# A nanobody against KaiB: charge, packing and a strand edge

How does one small domain satisfy a surface that mixes acids, bases, amides and hydrophobic side chains? That is the problem at this site on KaiB, a bacterial circadian clock protein, where a helix runs beside a β-strand. Polar groups that lose their water need new partners, while nonpolar ones need a close fit.

The target sequence: MRRKASAPRDRPRGEQKWDFRLYVAGQTARSIAAVQNLNRICEEYAAVGCKIRVIDVMKCPQVAAGEQIVALPTLVLRVPGGPSRRVIGDLSNTEKVLTGLRLRP

The starting nanobody: QVQLVESGGGLVQAGGSLRLSCAASGFTENVLGMHWYRQAPGKEREWVAAIELTGNSTHYADSVKGRFTISRDNAKNTVYLQMNSLKPEDTAVYYCNVTTFELNAEIKRYWGQGTQVTVSS

Co-folded model of the target and the binder:
């Protein structure tokens, strides 16, 4: 029996690019921090890479309503064939982000 | 026009040191940070280190912690990777990457051409 030691066990199913939407309230220091933290997490942990779209709720509020966004910033991981996963905040705690999105065992 | 120019690679014996540079220019977008990656022959590209440009936060892959230090010179828009205690397994082409951000868009990543680091035993 072999174990894969090079990639986290909590990745989305298959070897897929992680597909993120990051909802923010304009371009503030908190919004920029969230984008920076997300990008760092992707660069460090996403073996196949990440798609990151940053969505300004202030200019597109209907998008936030459709995703039922109740606080900002909110990170949404889109999972093909399953429910999306989300984390609220500036994403400064990498372990909480990875655990909350089930990208760790 | 966006330009990323890496330099500082070369041949060094195990235990030695090298300092890589990445000079970045021509960006009109918000720059989030600069990263170093490396790729050894026949292997996938791996992330090595990051520096966040709106703070002084630095981050390292476990394989290089304590040996590599990333830093920047704000006046020259240049990021450095000081590599100490080099091992043969550090042999790779080292790439600079810059990530930019605009609201309501996908983030963009820009890559340099790379600089070769060869560590002989």
């Amino acid at each position: 029996m072999r174990r894969k030691a090079s990639a986290p066990r909590d990745r989305p199913r298959g070897e897929q690019k992680w597909d993120f939407r990051l909802y923010v309230a304009g371009q503030t220091a908190r919004s920029i921090a969230a984008v920076q933290n997300l990008n760092r997490i992707c660069e460090e942990y996403a073996a196949v890479g990440c798609k990151i779209r940053v969505i300004d709720v202030m200019k597109c509020p209907q998008v936030a309503a459709g995703e039922q966004i109740v606080a900002l910033p909110t990170l949404v991981l889109r999972v093909p064939g399953g429910p999306s996963r989300r984390v609220i905040g500036d994403l400064s705690n990498t372990e909480k982000v990875l655990t909350g999105l089930r990208l760790r065992p | 026009q966006v330009q990323l120019v890496e330099s500082g690679g070369g041949l060094v014996q195990a235990g030695g040191s090298l300092r890589l540079s990445c000079a970045a220019s021509g960006f009109t977008e918000n720059v989030l940070g600069m990263h170093w990656y490396r790729q050894a022959p026949g292997k996938e590209r791996e992330w090595v280190a990051a520096i966040e440009l709106t703070g002084n936060s630095t981050h390292y892959a476990d394989s290089v912690k304590g040996r590599f230090t990333i830093s920047r010179d704000n006046a020259k828009n240049t990021v450095y990777l000081q590599m100490n205690s080099l091992k043969p397994e550090d042999t790779a082409v080292y790439y600079c990457n810059v990530t930019t951000f605009e609201l309501n868009a996908e983030i963009k990543r820009y890559w340099g051409q790379g600089t070769q680091v060869t560590v002989s035993s």

Every structure and outcome here is computed, an in silico estimate from a modelled interface, and none is measured. Numbering runs sequentially along each chain and follows no antibody scheme. Mutations are always in the nanobody, and each trial is built on and compared with the best design so far.

## Trial 1

The mutations are E52H and L53Q in CDR2, with T99N and I107Y in CDR3. E52 forms a salt bridge with target R40, L53 grazes target Q36, and T99 hydrogen-bonds to target N39. I107 pairs its backbone with target I52.

The set is predicted to impair binding severely, and no reliable pose emerges. Losing the acid or crowding the strand could be responsible.

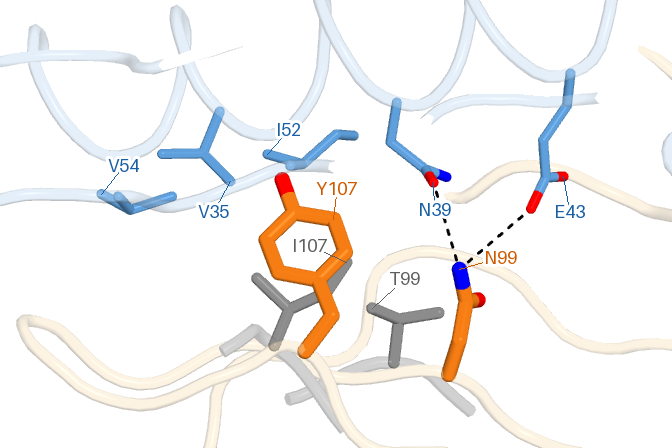
I107Y and T99N near target V35, N39, E43, I52 and V54, with old side chains gray, new ones orange and target residues blue. In every panel, a dashed line is a polar contact in that particular model; some don't hold up in repeat predictions, and the text doesn't count them.

## Trial 2

Next come L32F, L103H, E106V and I107L. In CDR1, L32 rests on the target's helix at V35 and Q36. Along CDR3, L103 covers target G26, Q27 and D56, E106 pairs with target K51, and I107 lies against target N39 and I52.

This variant underperforms badly in silico. With no credible complex to inspect, the missing charge at 106 is only one suspect.

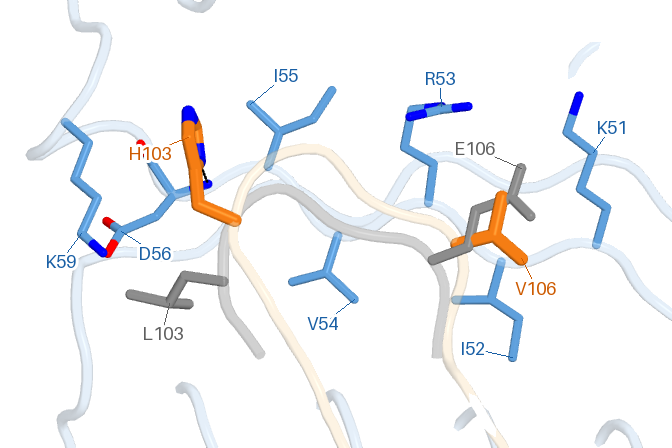
L103H and E106V beside the target stretch from K51 to D56, and K59.

## Trial 3

L32Y, L103F and I107V revisit those aliphatic contacts. R109Y replaces an arginine that pairs with target E43 and hydrogen-bonds to target N39 and the C50 backbone.

Predicted binding is greatly impaired, and the pose is unresolved. Tyrosine cannot reproduce arginine's charge, although the added rings may also fit poorly.

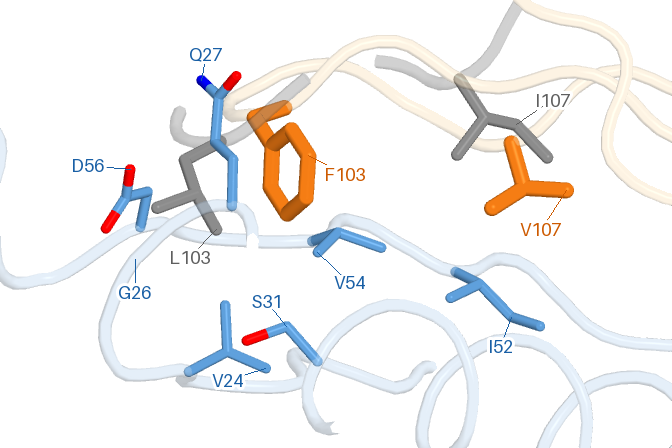
L103F and I107V with target V24, Q27, I52, V54 and D56.

## Trial 4

This trial combines L32N, H35Y, L53I and F101L. L32 and L53 meet the target's helix, and H35 leans on target E43. F101 spans helix and strand, touching target Q27, V35 and V54.

The design falls far behind in silico. L101 no longer reaches target V35, N32 loses target Q36, and Y35 makes only glancing contact. Nanobody E52 also loses its salt bridge, and Y37 its hydrogen bond to target E43. The grip on the helix seems to loosen as a whole.

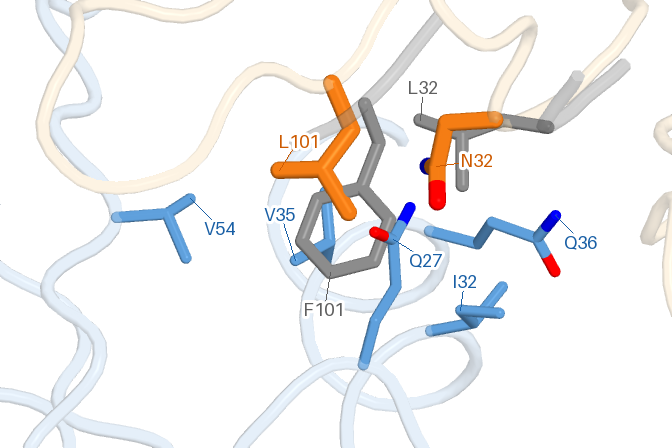
F101L and L32N facing target Q27, I32, V35, Q36 and V54.

## Trial 5

Here the mutations are N30I, L53V, T54I and N104D. N30 hydrogen-bonds to target Q27, while L53 and T54 skim the helix. N104 makes a backbone pair with target V54 and bonds to the backbone of target D56.

Predicted binding is essentially unchanged, so the starting design stays. I30 packs against target Q27, and I54 against target I32 and Q36. D104 keeps the strand pairing and gains a salt bridge to target K59, but sits near the like-charged target D56. Attraction and repulsion may roughly cancel.

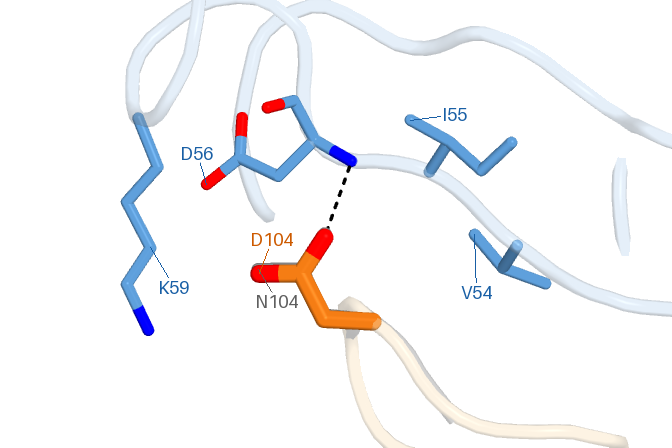
N104D near target V54, I55, D56 and K59.

## Trial 6

N30I and N104D return, now with G33S and T99V. N30 and N104 hold target Q27 and the strand as before. G33 has no stable partner, and T99 hydrogen-bonds to target N39.

This combination is predicted to improve binding, and all four mutations are carried forward. I30 and D104 behave as in trial 5, S33 and V99 only brush the helix, and nanobody H35 takes over from Y37 in bonding to target E43. The difference from trial 5 could come from adding G33S and T99V or from leaving CDR2 alone; the contacts do not settle it.

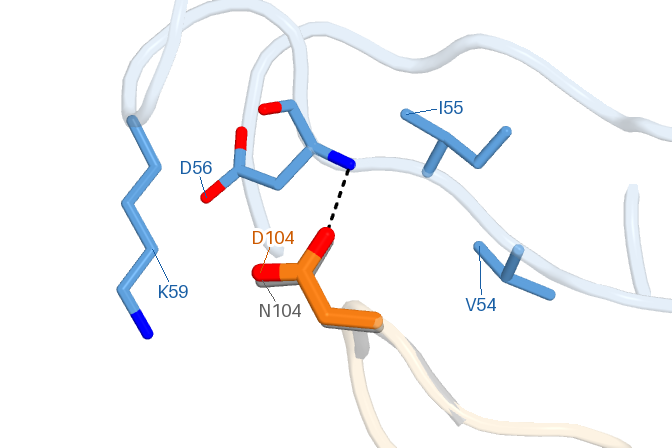
N104D with target V54, I55, D56 and K59.

## Trial 7

L32R and S33R place arginines where L32 packs on target V35 and S33 grazes target N39. L103I and A105T alter the leucine over target G26, Q27 and D56 and the alanine paired with the target V54 backbone.

The variant underperforms by a wide margin in silico and finds no dependable pose. A charge against hydrophobic target V35 is a plausible cost.

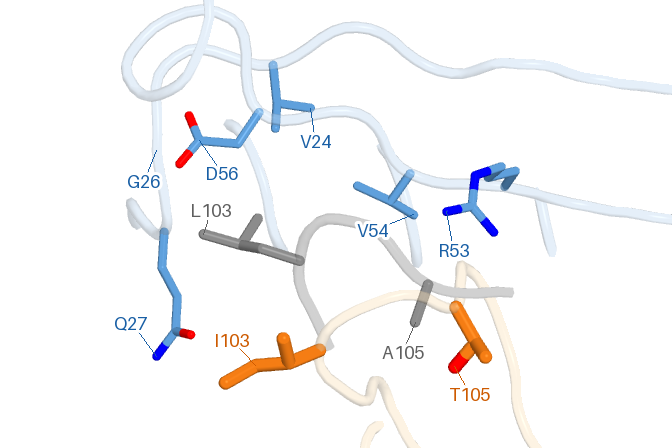
L103I and A105T, overlaid on the earlier design's pose, near target G26, Q27, R53, V54 and D56.

## Trial 8

F101E, E106V, I107L and R109N all fall in CDR3. F101 now packs on target I32, V35 and V54, and I107 on target V35 and I52. E106 and R109 pair with target K51 and E43, respectively.

A large loss of binding is predicted, with no trustworthy complex. The set removes the charges behind both salt bridges and offers an acid to a hydrophobic patch, any of which could be costly.

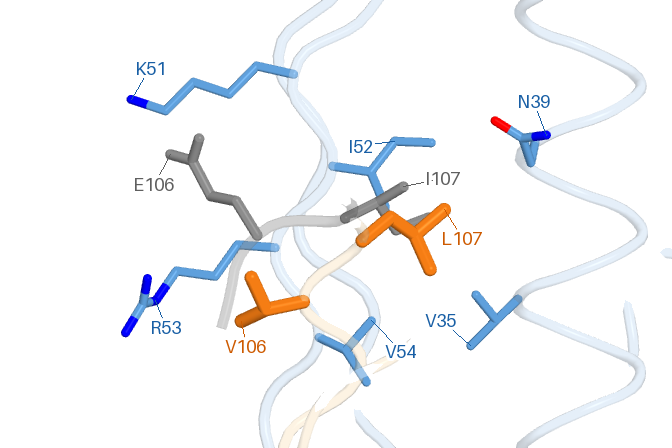
I107L and E106V, superposed on the earlier design's pose, with target V35, N39 and K51 to V54.

## Trial 9

The mutations are L32R, F101T, A105F and I107F. L32, F101 and I107 converge on target V35, while A105 follows the strand at target V54.

In silico, this design does far worse and cannot be placed with confidence. It probably strips hydrophobic cover from the helix while adding awkward bulk along the strand.

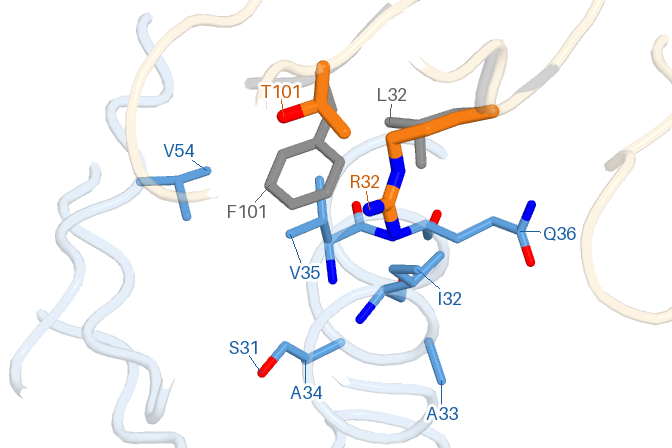
L32R and F101T, laid onto the earlier design's pose, beside target S31 to Q36 and V54.

## Trial 10

I30V, T100A, A105G and I107V each trim a side chain. I30 touches target Q27, and T100 has no lasting contact. A105 and I107 pair with the backbones of target V54 and I52.

The variant outperforms the best design so far in silico and replaces it, with all four mutations kept. V30 touches target I32 as well as Q27, G105 and V107 preserve the backbone pairing, and A100 stays out of contact. Smaller side chains may let the loop settle more comfortably, but several peripheral contacts vanish, so the contacts alone do not explain the gain. I107V also appeared in trial 3, which suggests that its company matters.

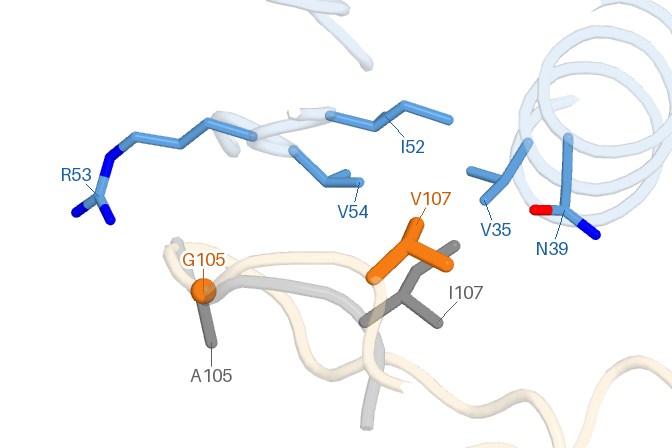
I107V and A105G along target I52, R53 and V54, with V35 and N39.

## Trial 11

This set is L32V, E52K, G105M and E106P. L32 packs on target V35 and Q36, and G105 pairs with target V54. E52 engages target Q36 and R40, while E106 lies across target K51, I52 and R53.

The changes are predicted to impair binding sharply. V32 still packs and M105 keeps the backbone bond, but K52 and P106 give up the salt bridges to target R40 and K51. A new hydrogen bond from K52 to target N37 does not appear to compensate. Lost charge complementarity is the likeliest reading.

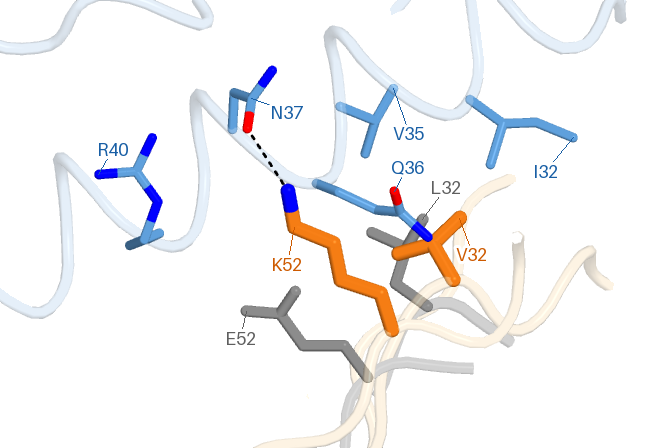
L32V and E52K against target I32, V35, Q36, N37 and R40.

## Trial 12

E52W and R109W put tryptophans in place of the partners of target R40 and E43. V99Q changes a residue that skims target N39 and E43, and F101I replaces the ring on target V35 and V54.

The result underperforms heavily in silico, with an uncertain pose. Bulky neutral rings seem poor substitutes opposite these charges, though the other mutations may contribute.

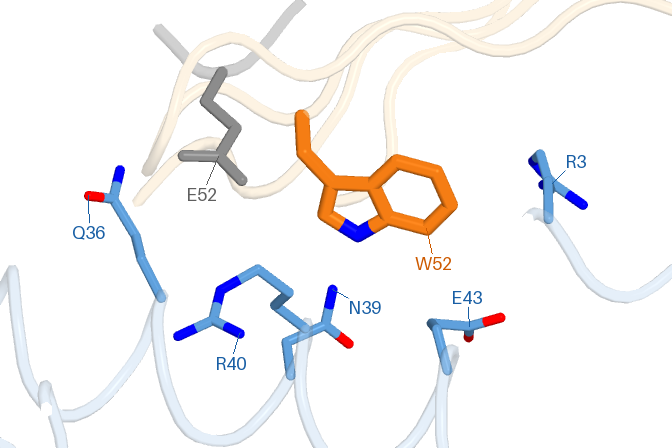
E52W near target Q36, N39, R40 and E43.

## Trial 13

E102G, L103F, D104G and G105D rewrite the tip of CDR3. E102 grazes target V54, L103 covers target G26, Q27 and D56, and D104 and G105 bond to the strand backbone.

Predicted binding holds level, and the trial 10 design stays. F103 spreads onto target V24, S31, I32 and V54, while G104 and D105 retain the backbone pairing. The broader packing brings no net benefit, perhaps because other contacts are lost, including that of nanobody V30 with target Q27.

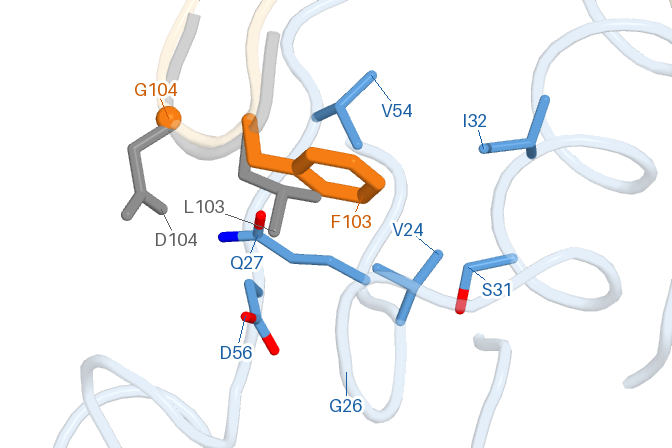
L103F and D104G among target V24, Q27, S31, I32, V54 and D56.

## Trial 14

The mutations are S33T, H35R, F101Y and V107Y. S33 and H35 lightly touch the helix, F101 sits on target V35 and V54, and V107 on target I52.

Binding is predicted to be much weaker, although every new residue finds a polar partner. T33 bonds to target N39, R35 to target E43, Y101 to target Q27 and Y107 to the target V35 backbone. Meanwhile nanobody V30 loses its packing and E52 its salt bridge. The larger side chains may be displacing the nanobody from a better fit.

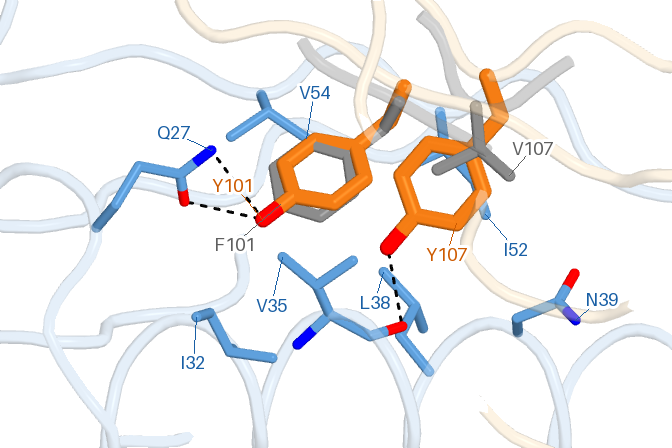
V107Y and F101Y with target Q27, V35, N39, I52 and V54.

## Trial 15

This trial makes S33R, E52D, T54R and D104S. S33 and T54 skim the helix, E52 holds target Q36 and R40, and D104 binds the strand near target D56.

The variant performs about equally in silico and is not adopted. The pose shifts, and the shorter D52 loses target R40. However, R33 pairs with target E43, R54 packs on target I32, and S104 keeps the backbone bond to target V54. The R40 salt bridge thus seems dispensable when other contacts make up for it.

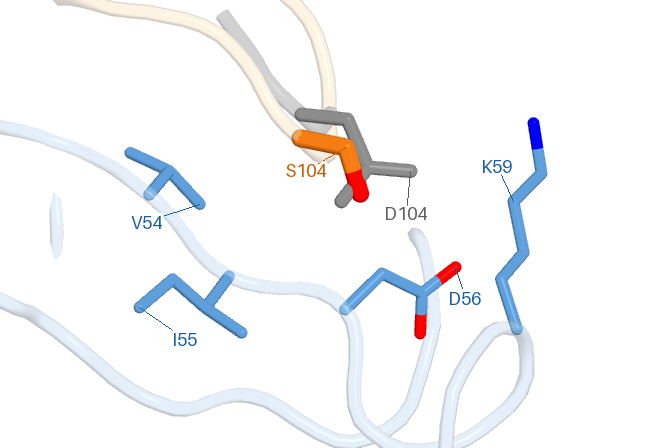
D104S beside target V54, I55, D56 and K59.

## Trial 16

Here the set is E52T, V99F, G105L and E106F. E52 and E106 pair with target R40 and K51, V99 brushes target N39 and E43, and G105 follows target V54.

These mutations are predicted to impair binding greatly, leaving no convincing pose. As in trial 11, both acids go and position 105 gains a large hydrophobic residue, so their effects cannot be separated.

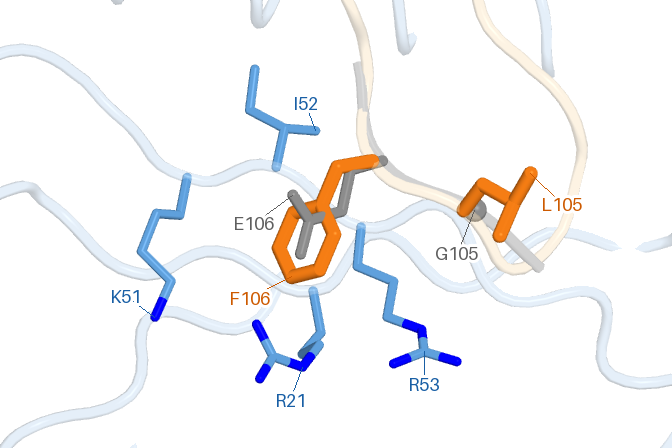
E106F and G105L near target R21, K51, I52 and R53.

## The best design

The trial 10 design is the best overall and far outperforms the start in silico, with a confidently modelled interface. Relative to the start, it carries N30V, G33S, T99V, T100A, N104D, A105G and I107V.

Its sequence: QVQLVESGGGLVQAGGSLRLSCAASGFTEVVLSMHWYRQAPGKEREWVAAIELTGNSTHYADSVKGRFTISRDNAKNTVYLQMNSLKPEDTAVYYCNVVAFELDGEVKRYWGQGTQVTVSS

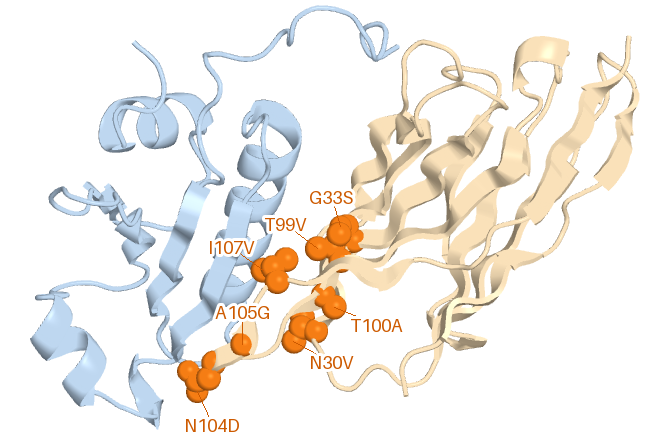
The whole final complex, with the target pale blue, the nanobody pale orange and side chains that differ from the start as orange spheres.

## What this target wants

No mutation was tested alone, so these preferences are inferred from combinations. The predictions favor a CDR3 that pairs its backbone with target I52 and V54 through positions 104, 105 and 107. Position 104 accepts several small residues, 105 suits glycine and tolerates aspartate, and 107 suits a compact valine.

They also favor hydrophobic cover from nanobody L32 and F101 over target V35, with a small aliphatic residue at 30 and leucine or phenylalanine at 103 near target Q27. Around this sit complementary charges: nanobody E106 for target K51, R109 for target E43 and, more negotiably, E52 for target R40. Every variant that replaces L32, F101, E106 or R109 does far worse in silico.

The changes to avoid, on these predictions, are charges on the hydrophobic patch, large hydrophobic residues at 105, aromatics at 107 and the removal of several salt bridges at once. Extra contacts do not by themselves improve predicted binding, and both gains came from modest substitutions that kept the strand pairing intact.